# Changing a nanobody against ribosomal protein uL22

The target was large ribosomal subunit protein uL22 from Verrucomicrobiota.

Target sequence: MQTFAIMKNVPMSPQKMREVVRQIQGLPALQAQAVLKVVSRKSARFVAKTLDSAIANAEHNNKVKPETLLVKEAVAGAAASLRRFTPKARGSAGPIIKRRCHIKITVSDEMN

Starting nanobody, numbered sequentially: EVQLVESGGGLVQAGGSLRLSCVASGIILEGRILAWYRQPPGNERDWVATIYDEKTVYADSVKGRFTVSRDNAKNTLYLQMNSLEPEDTATYYCWDNELRIWGQGTLVTVSS

Backbone model:
């Protein structure tokens, strides 16, 4: 069985987020939580929250004990938040563009 | 070829102490996410502790009794185990998160 959680529009670049999610790919879910606790980056907090949600979804929907779960997939993708045009009247005080990402974490009691 | 070699296990009385070592060859341990796991006889592998740079996280069952440290000059990871109890009996493994490798393990037996 597989269950997932998504966190959308996280205020972190997809590149920075990918550095964190790759560290938990394929680990037992509880051990993934431990990895995320030792990483001091803000991105690890977002990933940890998403992982906690995926674990909770598995417990709620399928009555699966967290101890049996593996992180089958942990990915981060770009979210749409880029400004795509330059103001016609000189952008002398243009807005700050901040990249965003989506996080998807899938947990499973099987590694298929 | 990368290898992790655990040592320091043995038979100890309840309340005693042991220090386990994990010597690495083929990689440098500094700057890596590293962990200790244990497998009690006839049971699944359990997470014990994780270290990254100066930050450590411990399983509740060992918190306050076990300490992880790393000697970068000797390329060695340590697990200091104090106040040992029979439930700590297990084969202990050192783990590198990037390469996803274990050592062969070292057996710790704690007698009553």
């Amino acid at each position: 069985m597989q269950t997932f959680a998504i966190m959308k529009n996280v205020p972190m670049s997809p590149q920075k987020m990918r550095e964190v999610v790759r560290q938990i790919q394929g680990l037992p879910a509880l051990q993934a939580q431990a990895v995320l606790k030792v990483v001091s980056r803000k991105s690890a907090r977002f990933v940890a929250k998403t992982l906690d949600s995926a674990i909770a979804n598995a417990e709620h929907n399928n009555k699966v004990k967290p101890e049996t779960l593996l992180v089958k997939e942990a990915v981060a993708g770009a979210a749409a938040s880029l400004r795509r045009f330059t103001p016609k009247a000189r952008g002398s005080a243009g807005p700050i563009i901040k990249r965003r990402c989506h996080i998807k974490i899938t947990v499973s009691d099987e590694m298929n | 070829e990368v290898q992790l070699v655990e040592s320091g296990g043995g038979l100890v009385q309840a309340g005693g102490s042991l220090r386990l070592s994990c010597v690495a060859s083929g990689i440098i341990l500094e700057g890596r996410i590293l962990a200790w796991y244990r497998q009690p006889p006839g049971n699944e592998r359990d997470w014990v502790a994780t270290i990254y740079d100066e930050k450590t996280v411990y399983a509740d069952s060992v918190k306050g009794r076990f300490t992880v440290s790393r000697d970068n000059a000797k390329n060695t990871l340590y697990l200091q185990m104090n106040s040992l109890e029979p439930e700590d009996t297990a084969t202990y493994y050192c783990w590198d998160n990037e390469l996803r490798i274990w050592g062969q393990g070292t057996l710790v037996t704690v007698s009553s």

All structures were computer models, and their effects on binding were predicted rather than measured.

## Y52→M, N97→D and E98→D

Combining Y52→M, N97→D and E98→D gave a far poorer predicted binder than the template, the best design so far. In the template, CDR2's Y52 lay against target V38 and V39. In CDR3, N97 hydrogen-bonded to target Q23, and E98 bonded to Q23 and formed a salt bridge with target R22. Aspartate lacks asparagine's donor group and glutamate's reach, which may have mattered, but the variant could not be placed reliably.

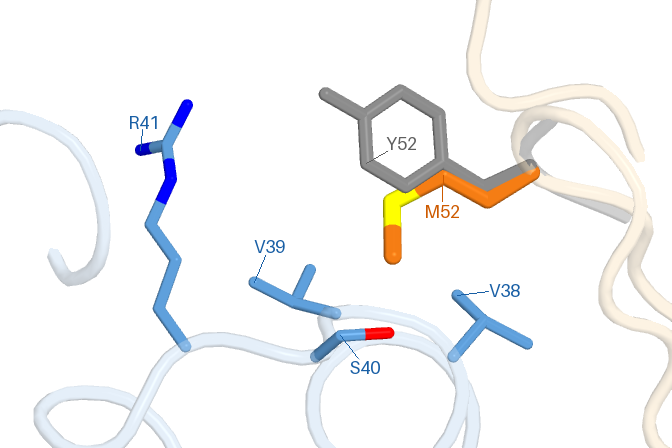
Y52→M overlaid on the template's pose near target V38 and V39, with old side chains gray, new ones orange and target residues blue. The close-ups each come from a single predicted structure, whose polar contacts are dashed; only those that persist from model to model count as bonds in the text.

## W95→Y and R100→Y

With W95→Y and R100→Y, predicted binding was sharply reduced. Both positions were in CDR3: W95 only grazed target L27, whereas R100 rested against it and hydrogen-bonded to the backbone of target R22, Q23 and Q25. Tyrosine cannot match arginine's several donors, a plausible cost, although the new contacts were uncertain.

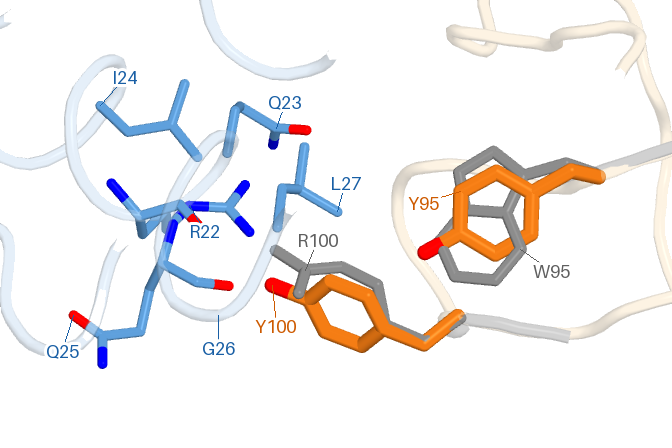
R100→Y and W95→Y overlaid on the template's pose beside target R22–L27.

## Y52→V and V57→Y

The modelled interaction got much weaker with Y52→V and V57→Y. These CDR2 residues had flanked target V38, with Y52 also touching target V39 and V57 touching target K37. Exchanging large and small side chains may have spoiled that fit; no dependable pose emerged.

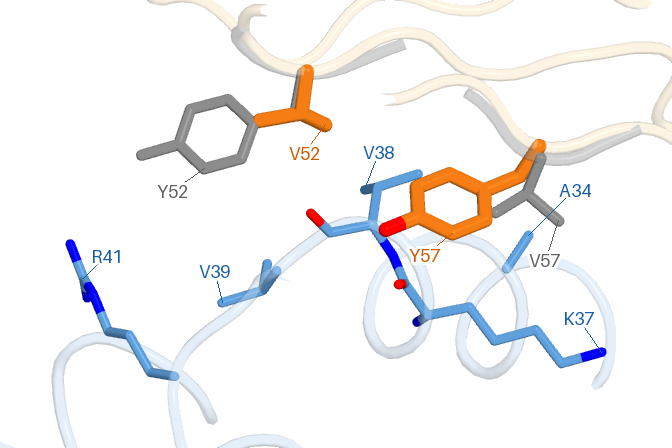
V57→Y and Y52→V overlaid on the template's pose near target K37, V38 and V39.

## N97→T and E98→W

N97→T with E98→W was expected to reduce affinity greatly. Threonine is shorter than the asparagine that had reached target Q23, and tryptophan cannot form a salt bridge with target R22. Either could have contributed, and the variant's position remained unresolved.

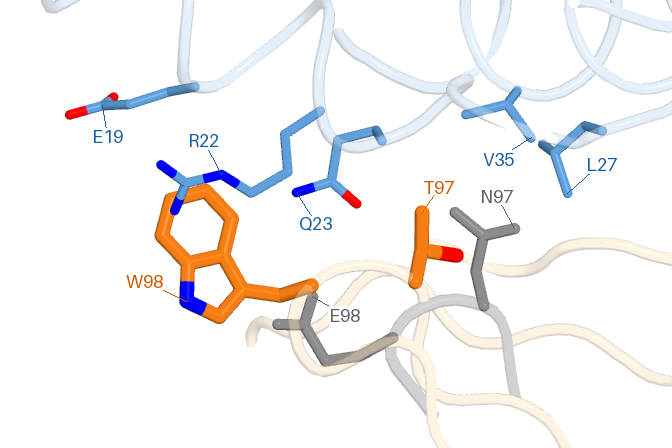
N97→T and E98→W beside target R22 and Q23.

## I33→R and R100→P

Predicted binding fell steeply after I33→R and R100→P. CDR1's I33 had sat against target Q23 and V35, where a charged arginine might fit poorly. Proline removed the side chain that had bonded to the target backbone. Without a trustworthy pose, both explanations were tentative.

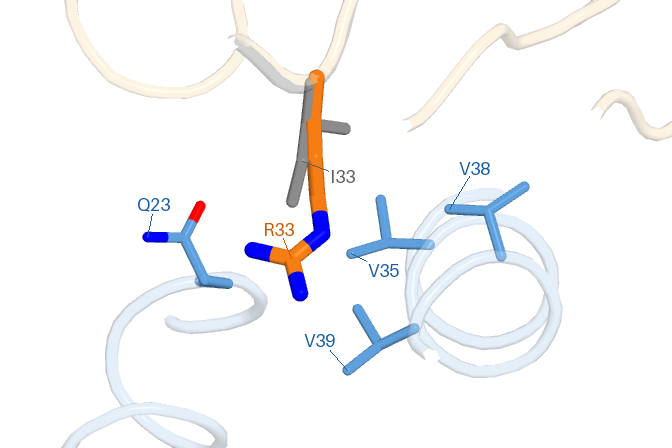
I33→R overlaid on the template's pose near target Q23 and V35.

## Y52→F and K55→Y

The variant carrying Y52→F and K55→Y was a poorer predicted binder. Both CDR2 residues had touched target V38. Aromatic rings can suit such a nonpolar surface, so the old contacts did not explain the decline, and the new ones were uncertain.

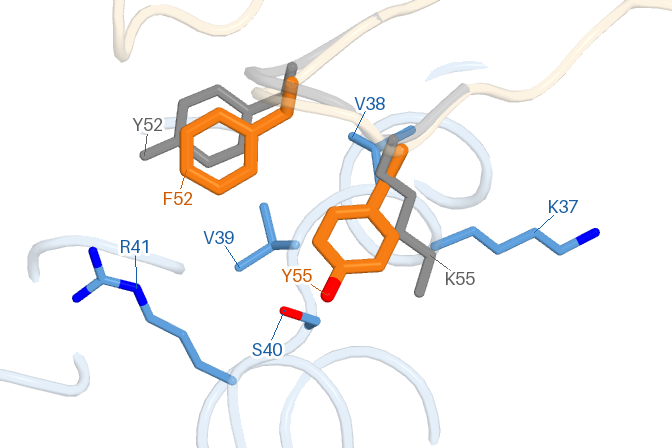
Y52→F and K55→Y near target V38 and V39.

## I33→V, K55→D and N97→F

Together, I33→V, K55→D and N97→F were predicted to diminish binding severely. The first two shortened side chains that had met target V35 and V38, respectively, while phenylalanine could not supply N97's side-chain hydrogen bonding to target Q23. The model settled on no reliable arrangement.

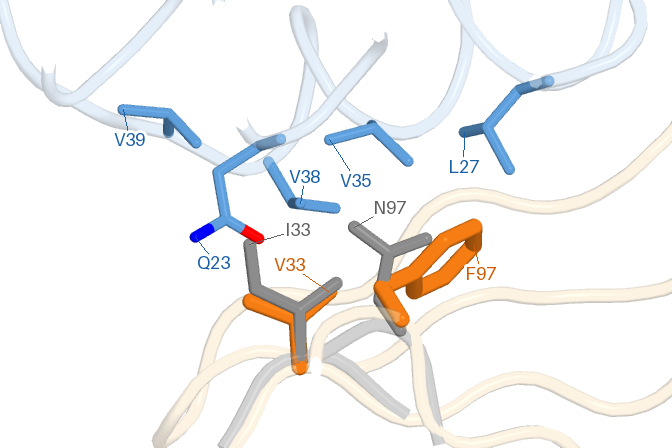
N97→F and I33→V overlaid on the template's pose near target Q23 and V35.

## I33→R, T50→I and W95→Y

I33→R, T50→I and W95→Y made the modelled interaction far weaker, with no credible pose. CDR2's T50 had touched target V38, a seemingly reasonable partner for isoleucine, and W95 had contributed little contact. Placing charge beside target V35 through R33 was one possible cause.

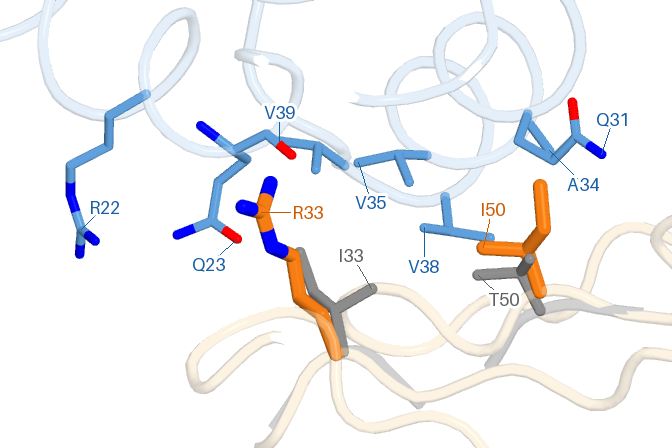
I33→R and T50→I overlaid on the template's pose near target Q23, V35 and V38.

## I33→R, Y52→P and N97→Y

A much poorer predicted binder resulted from I33→R, Y52→P and N97→Y. The original residues had spanned target Q23, V35, V38 and V39. Two bulkier side chains near Q23 might have crowded it, and proline might have bent CDR2, but the complex was too uncertain to tell.

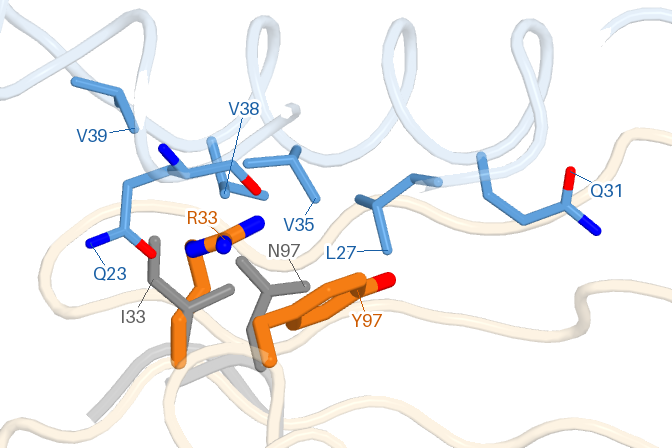
N97→Y and I33→R overlaid on the template's pose near target Q23 and V35.

## Y52→I and N97→S

Y52→I plus N97→S was expected to reduce affinity substantially. Isoleucine kept a nonpolar partner for target V38 and V39, while serine may have been too short to reproduce N97's bonds to target Q23. The new contacts could not be established.

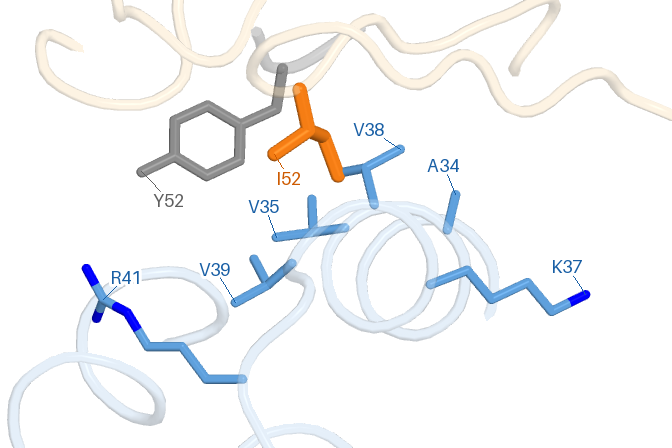
Y52→I overlaid on the template's pose near target V38 and V39.

## I33→V, W95→D and R100→A

Under I33→V, W95→D and R100→A, predicted binding was greatly reduced. Valine offered target V35 less surface, aspartate put charge near target L27, and alanine had no side-chain donors for the target backbone. Any of these could have contributed, and no clear pose was found.

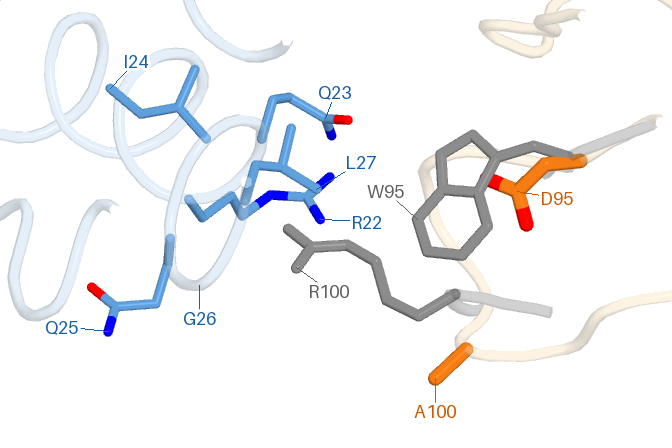
R100→A and W95→D overlaid on the template's pose beside target R22–L27.

## Y52→W and R100→Q

The pairing of Y52→W and R100→Q was predicted to diminish binding heavily. Tryptophan enlarged the ring beside target V38 and V39. Glutamine can donate hydrogen bonds, but being shorter and neutral, it may not have spanned the backbone of target R22, Q23 and Q25 as arginine had. The placement was again doubtful.

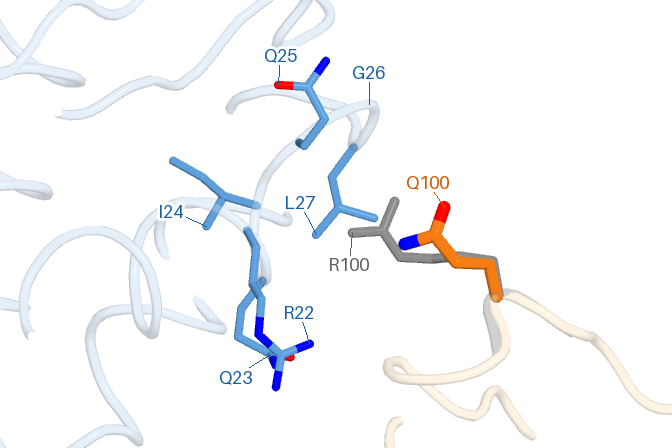
R100→Q overlaid on the template's pose beside target R22–L27.

## T50→I and R100→L

With T50→I and R100→L, the modelled interaction got weaker. The nonpolar replacements could in principle suit target V38 and L27, but leucine's side chain cannot hydrogen-bond. Extra greasy surface perhaps could not replace arginine's bonds, though no pose was firm enough to check.

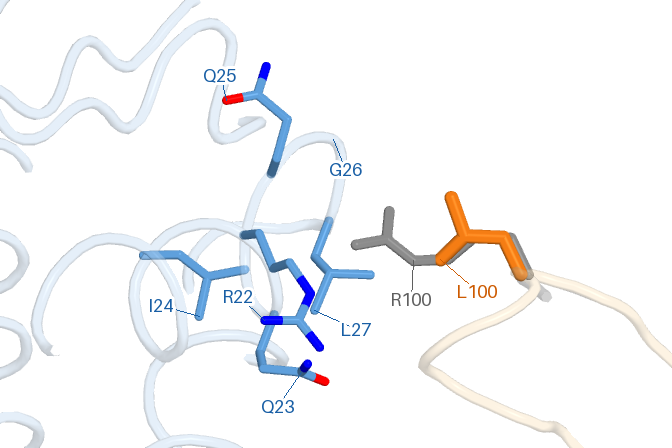
R100→L beside target R22–L27.

## Y52→K and E54→D

Y52→K and E54→D produced a far better predicted binder, which became the template. K52 still lay against target V38 but no longer against V39; lysine's flexible hydrocarbon stem can cover a nonpolar residue while its charge stays in water. Position 54, also in CDR2, had no stable target contact before or after.

Neighboring contacts shifted too. Framework W47 gained target L30, and T50 traded target V38 for A34 and V35. V57 lost target V38, and I33 lost target Q23. The nanobody may have settled better along this target helix, but neither change could be credited alone.

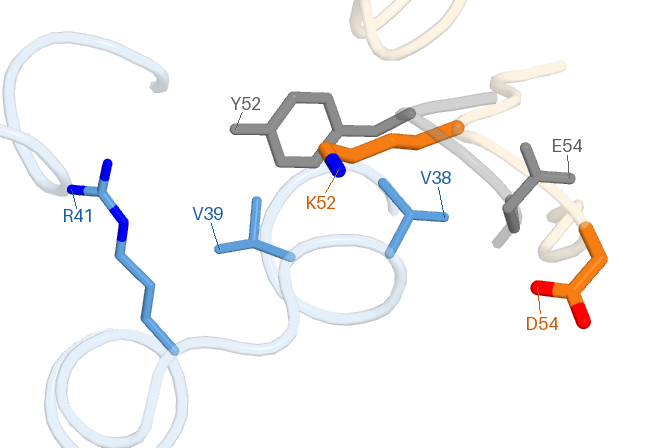
Y52→K and E54→D near target V38, V39 and R41.

## W95→I, N97→I and R100→P

Adding W95→I, N97→I and R100→P left predicted binding far below the new template's. W95 had only brushed target L27 and Q31, but N97 had bonded to the backbone of target Q23, and R100 to that of R22, Q23 and Q25. Stripping those side-chain donors was a likely cause, although the resulting pose was unreliable.

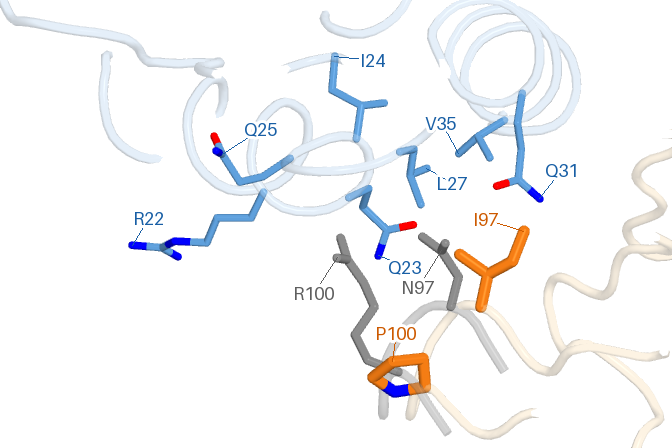
N97→I and R100→P near target R22, Q23 and Q25.

## A35→S and R100→Y

A35→S with R100→Y was expected to reduce affinity sharply. CDR1's A35 had made only marginal contact with target Q31, so losing R100's backbone bonds seemed the likelier explanation. The model gave no dependable view of either replacement.

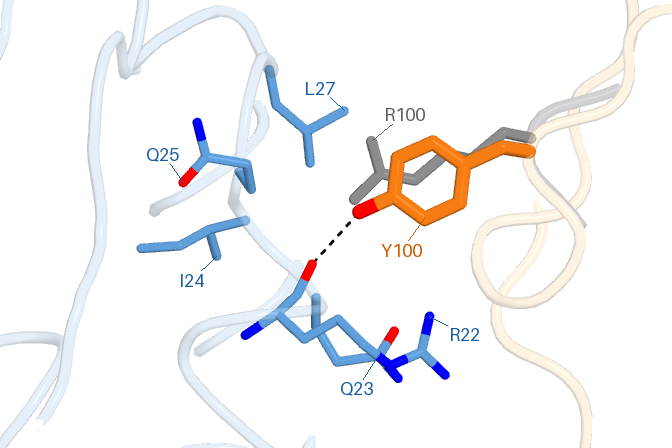
R100→Y beside target R22, Q23 and Q25.

## I33→T, A35→S and V57→A

The modelled interaction got much weaker with I33→T, A35→S and V57→A. In the template, I33 covered target V35, V57 met target A34 and K37, and A35 skimmed target Q31. Smaller or more polar side chains may have loosened this packing, but their contacts remained undefined.

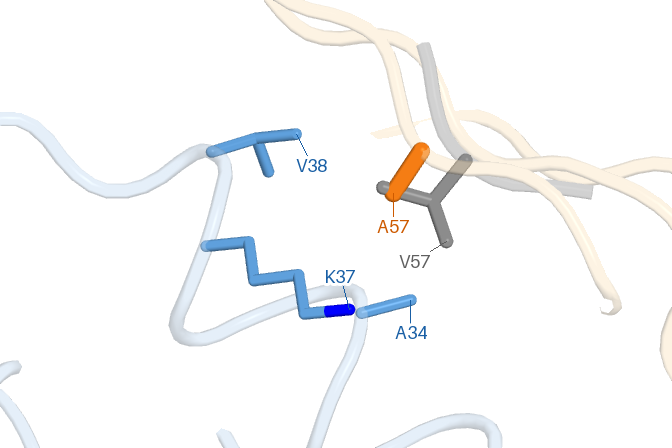
V57→A near target A34, K37 and V38.

## I28→A, E30→R and A35→G

I28→A, E30→R and A35→G, all in CDR1, were predicted to boost binding and were kept. Nanobody positions 28 and 30 made no lasting target contact in either form, and glycine gave up A35's faint touch on target Q31. Elsewhere, R100 gained packing against target L27. The effect may have been indirect, through loop shape, as the changed residues' contacts did not explain it.

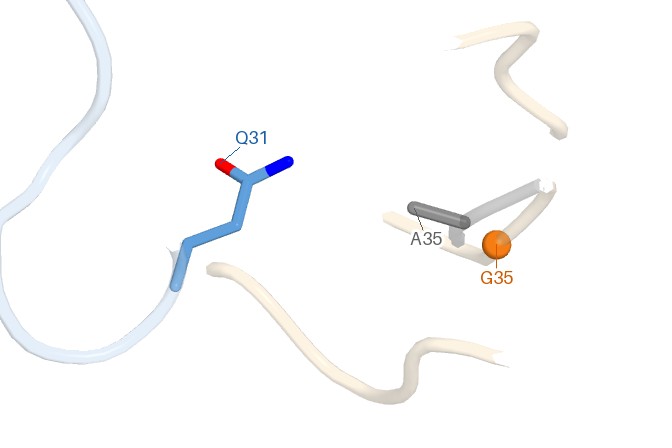
A35→G near target Q31.

## The resulting nanobody

The best design carried I28→A, E30→R, A35→G, Y52→K and E54→D. It was a far better predicted binder than the start, with a confidently modelled interface.

Final sequence: EVQLVESGGGLVQAGGSLRLSCVASGIALRGRILGWYRQPPGNERDWVATIKDDKTVYADSVKGRFTVSRDNAKNTLYLQMNSLEPEDTATYYCWDNELRIWGQGTLVTVSS

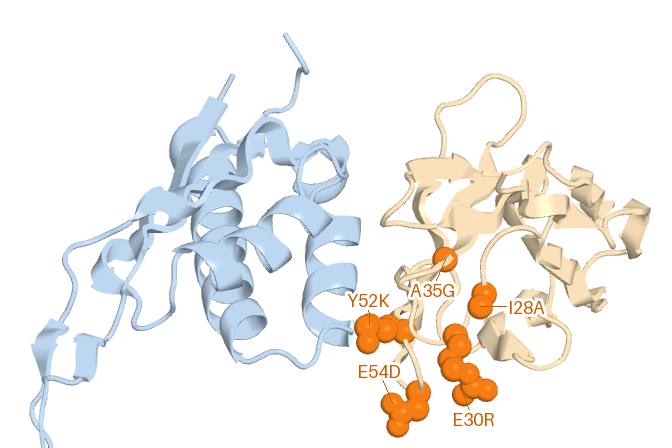
The whole final complex, with the target pale blue, the nanobody pale orange and side chains differing from the start as orange spheres.

## What this target wants from a binder

The predictions favored hydrogen-bond donors facing target R22–Q25. Nanobody R100 bonded to the backbone of R22, Q23 and Q25 and lay against target L27, while N97 bonded to Q23's backbone and side chain. E98's initial salt bridge was not among the final contacts.

Along the target helix from L30 to V38, the predictions favored close packing. Framework Y37 packed against and hydrogen-bonded to target Q31, and W47 covered target L30, Q31 and A34. Compact branched residues filled in nearby: I33 on target V35, T50 on target A34, V35 and V38, and V57 on target A34 and K37. Lysines 52 and 55 lay against target V38, so an aromatic ring at 52 was not required.

The models argued against replacing R100, N97 or I33, since every variant that did so was a poorer predicted binder. Those changes always came with others, however, so no single position's importance was isolated. Both predicted gains left these three residues intact and included changes at positions with no steady target contact.